Researcher: A methionine lies among hydrophobic strand residues at our site on HigB, a type II toxin-antitoxin system toxin from Pseudomonas.

The target is: MRLIGREKLTPLQGKGDRAEKWLRGWVAEIISAHWKQPADVNEQFPNSSLKGDGVFHFPVESCGVAIQLMIAFPQGVALITDLISEDKHEH

The starting nanobody is: QVQLQESGGGLVQAGGSLRLSCAASGRTSSIWSMGWFRQAPGKEREFVAAIILIFGSTKYVDSVKGRFTISRDNSKNTVYLEMNSLKPEDTAVYYCGASRRKTYDVDKPEVYDYWGQGTQVTVSS

Modelled complex:
Amino acid sequence: MRLIGREKLTPLQGKGDRAEKWLRGWVAEIISAHWKQPADVNEQFPNSSLKGDGVFHFPVESCGVAIQLMIAFPQGVALITDLISEDKHEH
Amino acid sequence: QVQLQESGGGLVQAGGSLRLSCAASGRTSSIWSMGWFRQAPGKEREFVAAIILIFGSTKYVDSVKGRFTISRDNSKNTVYLEMNSLKPEDTAVYYCGASRRKTYDVDKPEVYDYWGQGTQVTVSS
């Protein structure tokens, strides 16, 4: 996939070595991926969530944040749009 | 080498509706986004709405959310701005912009490479 909007990841790069290692792996996996349909995304990233219309959330390990990625499958383009706060209530 | 032509402006009473059109011509195959900006007398050009053509993803300034809708035709060379519940403060010259820059930051006027000549929208009280 052609990955666009990597500058949106800047807030995560100071969050520690585990997050930065996960991000490097995540970026590498997306750039190398040949996703043709939404199911291909979840097969490669089982913890990803489809939000509709080619929009996916990818939880970032230990950060309480998910990356929002918008995918145009016919064009092979993936756009990072936002970082989403994941509020977990303890129970 | 992209030309933009706005149409659909005019005079309307408060609470009324207008539909603006922007037709792109020339070398249109590499356009990433199209947007609407407006400029009232004595003010700077302000973002109104934009669409990223490949995704159909839209952005709006808060003051028009729920009242204005940006859309595209099947060719993706024409965009529309449907303006409902118009207010006197919506009075401005509306400009269409087009950008080749592959970005999500389509609400920024500096991203746009091509501009139309504008269409006047006047909302009377």

Modeller: Every structure and outcome here is a computational prediction, not an assay result. Numbering runs sequentially along each chain, without an antibody scheme. Each trial edits the best binder so far, called the template.

Researcher: Can you tell me how binding shifts with I54L and F55T in CDR2?

Modeller: It shifts far downward in the prediction. Binder I54 originally rests against target A72, Q75 and V77, and F55 against target M70, I71, A72 and L79. The variant has no reliable pose. Small, polar threonine probably covers this hydrophobic patch poorly, though either edit could be responsible.

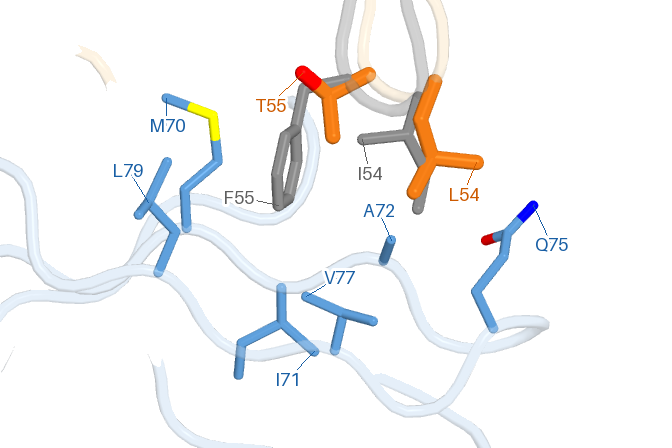
I54L and F55T on the earlier pose near target M70, A72 and V77, with old side chains gray, new ones orange and target residues blue. The close-ups each come from a single predicted structure, whose polar contacts are dashed; some don't hold up in repeat predictions, and the text doesn't count them.

Researcher: Do K102E and P109L in CDR3 cost us anything?

Modeller: No, predicted binding improves, and both enter the template. Binder K102 puts a positive charge beside target R2; glutamate forms a salt bridge there and still touches target I4. That plausibly explains the gain, since position 109 makes no lasting contact, but the edits aren't separated.

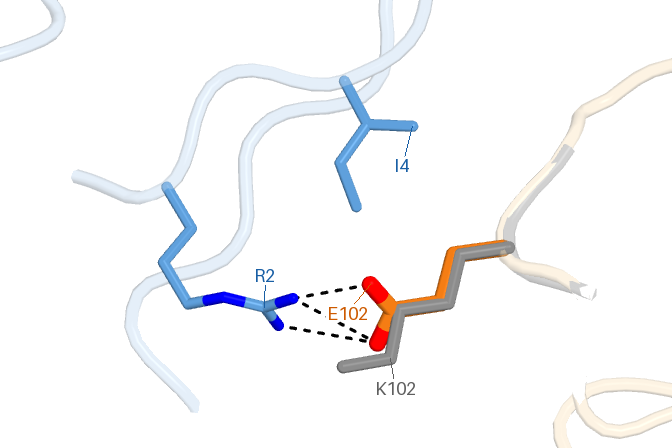
K102E beside target R2 and I4.

Researcher: Rate I54M with V111I as a modification.

Modeller: Beneficial, the prediction says, and both carry forward. In the current template I54 reaches only target V77, while the longer, flexible methionine also reaches A72 and Q75. That coverage may be the reason, although position 111, without steady target contact, could contribute indirectly.

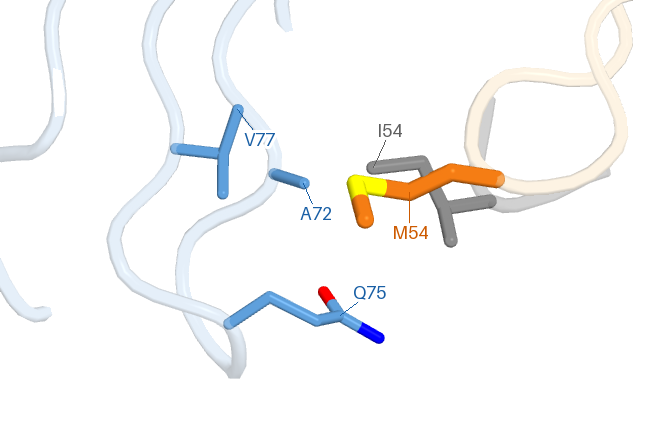
I54M beside target A72, Q75 and V77.

Researcher: How does binding shift, if at all, with M54L and D105N?

Modeller: Sharply downward, as modelled. Leucine keeps methionine's partners. In CDR3, neutral asparagine gives up aspartate's salt bridge to target K8 and hydrogen-bonds to target E7 instead. Other contacts rearrange too, but the lost charge pair is a likely cause.

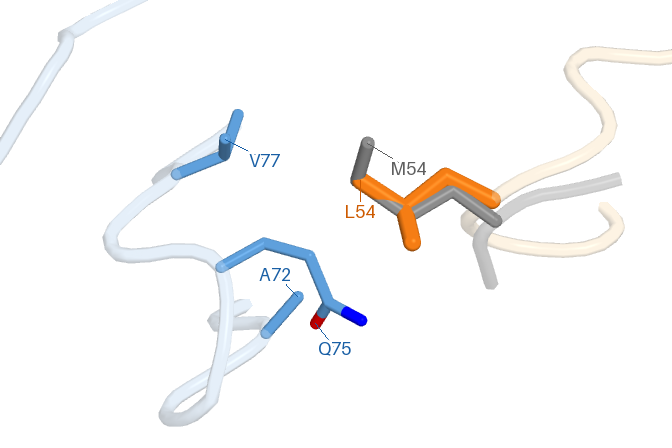
M54L beside target A72, Q75 and V77.

Researcher: Does F55Y cost any binding?

Modeller: Yes, a great deal is predicted lost. Tyrosine hydrogen-bonds to the target backbone at M70 and V77 but stops packing against I71 and V77. Accommodating its hydroxyl seems to spoil the ring's hydrophobic fit.

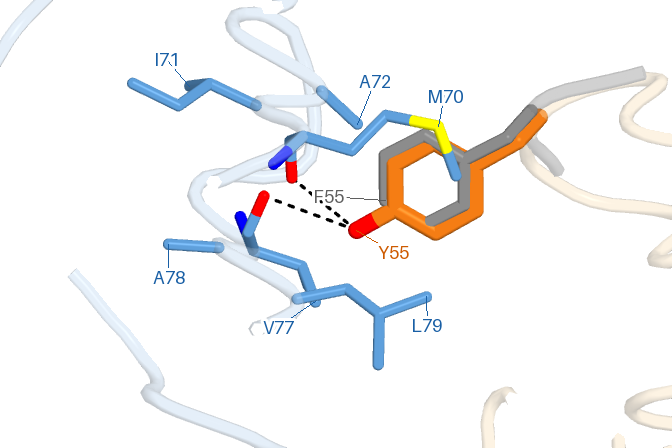
F55Y among target M70, I71, V77 and L79.

Researcher: How would you rate F55V with E102D?

Modeller: Very harmful, by the prediction, with no dependable pose. Valine probably cannot span phenylalanine's patch, and aspartate has less reach toward target R2, but their effects are entangled.

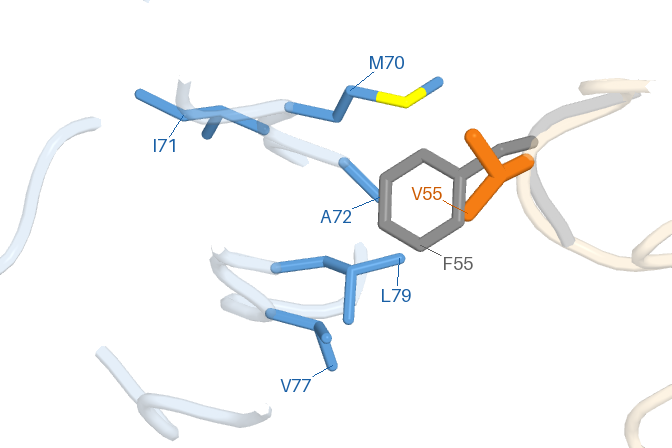
F55V on the earlier pose, near target M70, A72 and L79.

Researcher: Which way does binding move with I52Y and E102Q?

Modeller: Far downward, as computed. In CDR2, tyrosine settles against target L79, which I52 only grazes. Glutamine replaces the salt bridge to target R2 with a hydrogen bond and packing. Binder Y104 also loses target L79, and binder D105 its bridge to target K8. Losing both charge pairs may outweigh the added packing.

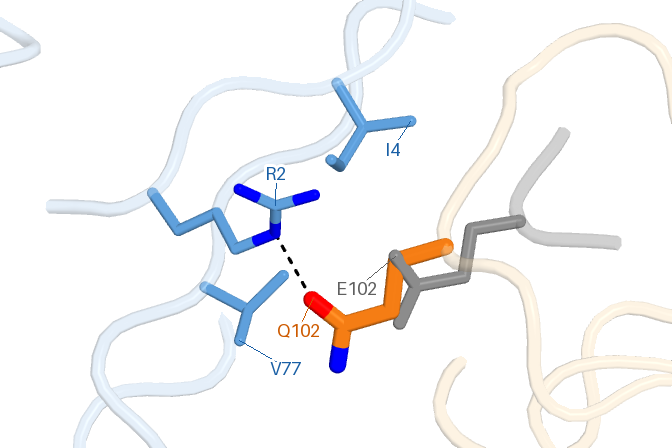
E102Q beside target R2, I4 and V77.

Researcher: Is there a cost to E102D with Y104S?

Modeller: Yes, a large predicted one. Aspartate keeps the contacts with target R2 and I4. Serine trades the CDR3 tyrosine's packing against target L79 and T81 for a hydrogen bond to E7, and the bridge to target K8 disappears. That suggests the missing ring matters, without isolating it.

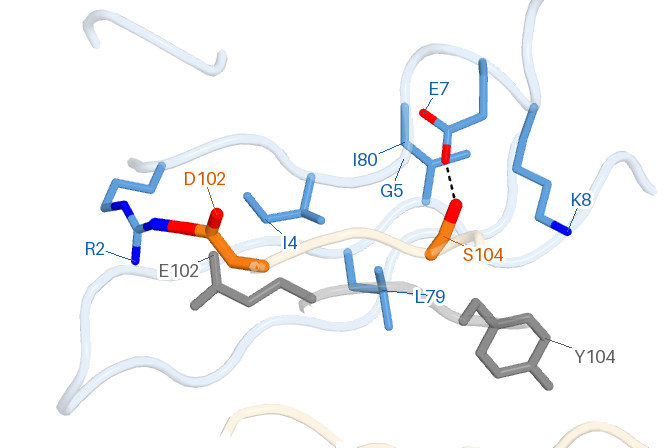
Y104S and E102D near target R2, E7, K8 and L79.

Researcher: Rate M54T with Y104I.

Modeller: Strongly harmful in the model, which cannot place the variant confidently. Both replacements are shorter and branch near the backbone, so they may miss the target surfaces around V77 and L79 that methionine and tyrosine cover.

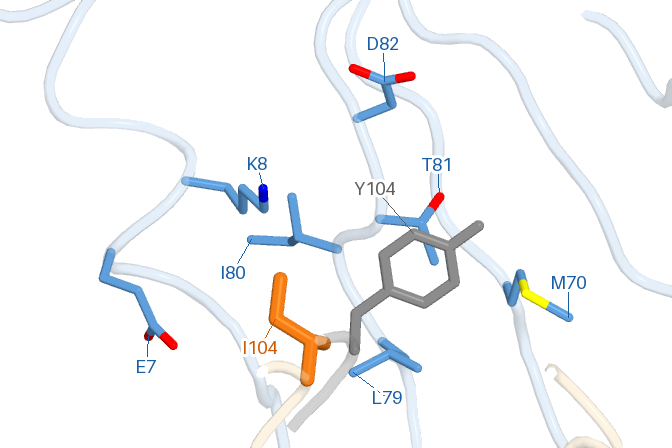
Y104I near target K8, L79 and T81.

Researcher: How does binding shift with F55L and Y104L?

Modeller: Predicted binding falls steeply, leaving the pose uncertain. Both original rings touch target L79. Leucine is hydrophobic too, so size or flatness may matter at one or both positions.

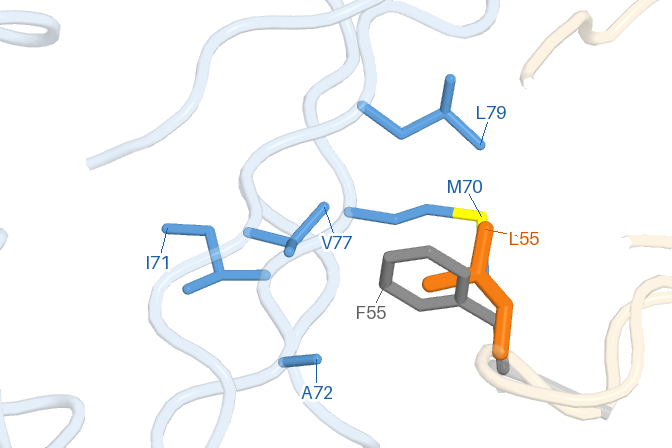
F55L on the earlier pose, near target M70, I71 and L79.

Researcher: Does D105S cost us anything?

Modeller: Yes, modelled binding drops heavily, and no trustworthy pose emerges. Serine cannot replace aspartate's salt bridge to target K8. This lone edit suggests that the attraction outweighs any repulsion from nearby target E7.

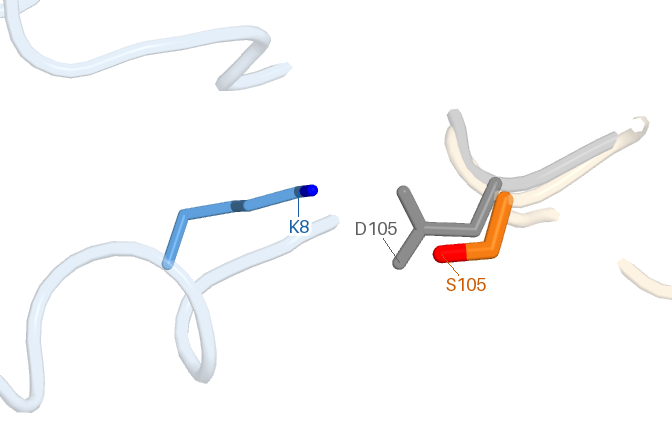
D105S on the earlier pose, beside target K8.

Researcher: What is your rating of F55V with T103M?

Modeller: Very harmful to predicted binding. Binder T103 only brushes target E7 and L79, and the variant's contacts are unresolved. Removing the F55 ring is again a suspect, though methionine could add to the damage.

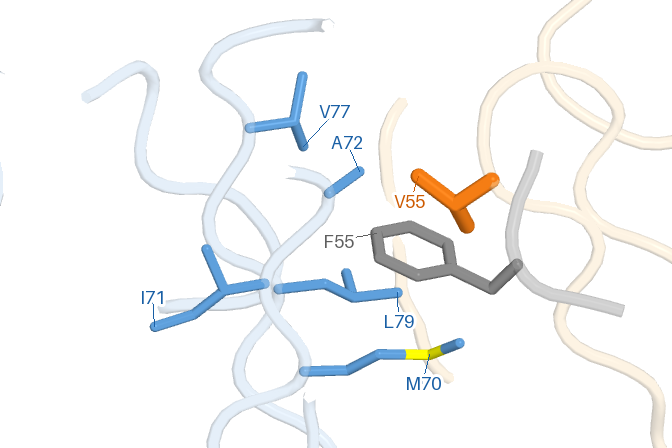
F55V among target M70, A72, V77 and L79.

Researcher: Can you tell me how binding shifts with S57A in CDR2?

Modeller: Far upward in the prediction, and the edit joins the template. Both serine and alanine lie against target M70, so the contacts don't explain the gain. Perhaps dropping the hydroxyl suits that nonpolar neighbour.

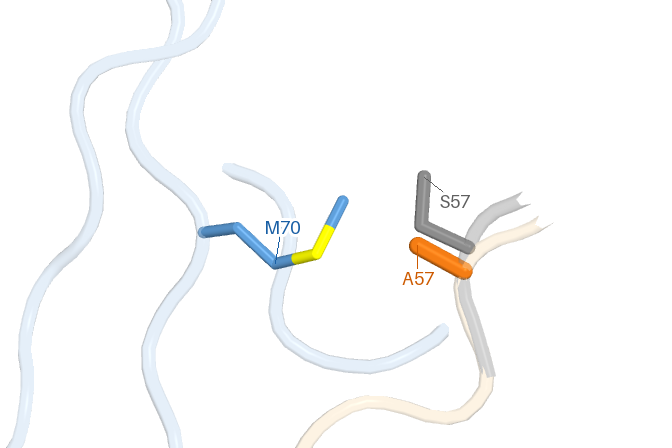
S57A beside target M70.

Researcher: Do W32Y and Y104L cost any binding?

Modeller: Yes, the computed loss is large, with no settled pose. In CDR1, W32 covers target I4 and L79, while binder Y104 covers target L79 and T81. Shrinking both may leave this surface poorly filled; their shares are unknown.

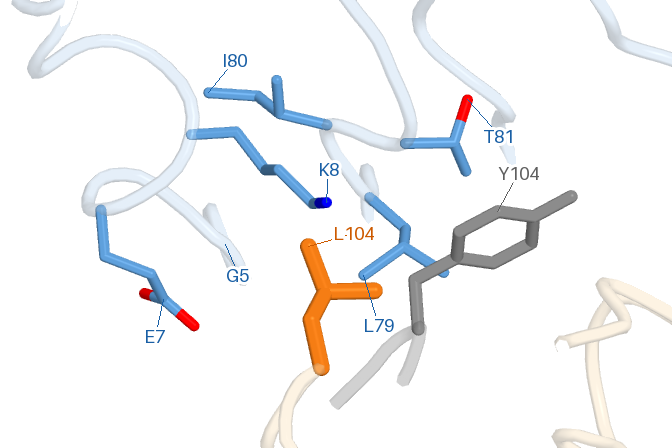
Y104L near target K8, L79 and T81.

Researcher: Rate M54T with E102W.

Modeller: Severely harmful, as predicted, and the new contacts are unclear. Threonine lacks methionine's reach, while bulky, neutral tryptophan cannot form the salt bridge to target R2. Either could matter.

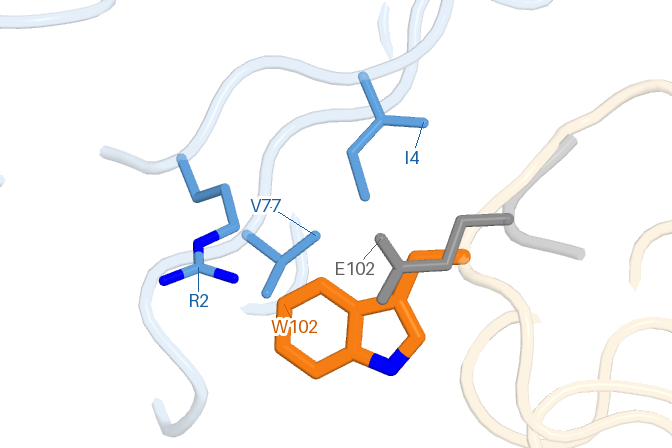
E102W beside target R2, I4 and V77.

Researcher: How does binding shift with E102W and T103Y?

Modeller: Far downward in the model, without a credible pose. The charge partner for target R2 goes, and two large rings may crowd the loop, although T103 has no persistent target contact to lose.

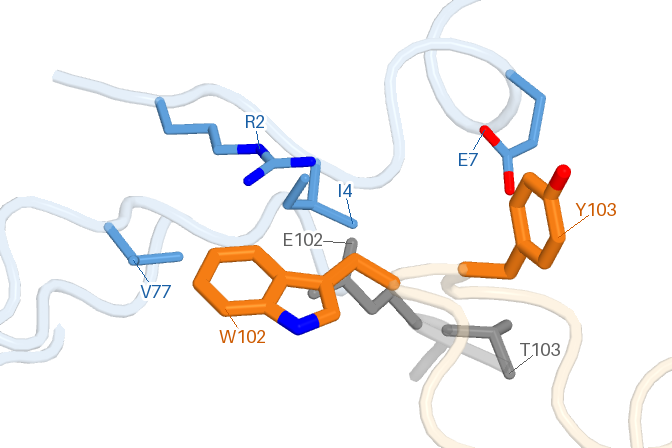
E102W and T103Y near target R2, I4 and E7.

Researcher: Which design comes out best overall?

Modeller: The template carrying I54M, S57A, K102E, P109L and V111I. Its interface is confidently modelled, and it is predicted to bind far better than the start.

Its sequence is: QVQLQESGGGLVQAGGSLRLSCAASGRTSSIWSMGWFRQAPGKEREFVAAIILMFGATKYVDSVKGRFTISRDNSKNTVYLEMNSLKPEDTAVYYCGASRRETYDVDKLEIYDYWGQGTQVTVSS

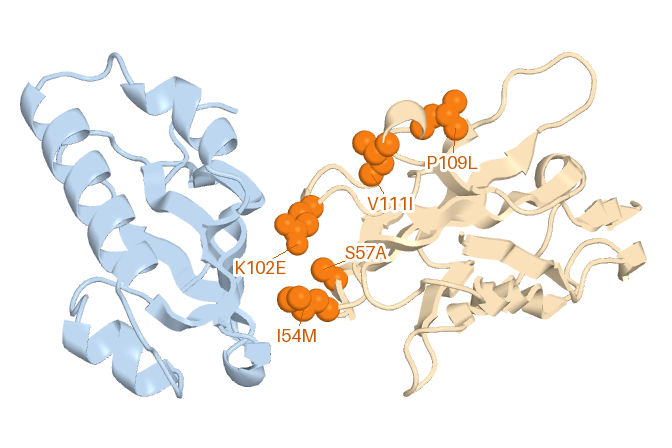
The final complex, with the target pale blue, the binder pale orange and side chains that differ from the start as orange spheres.

Researcher: What does this target want from a binder?

Modeller: The predictions favor close hydrophobic packing supported by two salt bridges. In CDR2, they favor phenylalanine at 55 on the target patch around M70 and L79, methionine at 54 against target A72, Q75 and V77, and small, nonpolar alanine at 57. Binder W32 and Y104 add broad rings around target L79, while acidic E102 and D105 pair with target R2 and K8.

The evidence is cleanest at binder positions 55, 57 and 105, which have single edits; the rest relies on paired edits and contacts. The predictions argue against hydroxyls at 55 or 57, shrinking the aromatic side chains, and trading either salt bridge for a neutral hydrogen bond.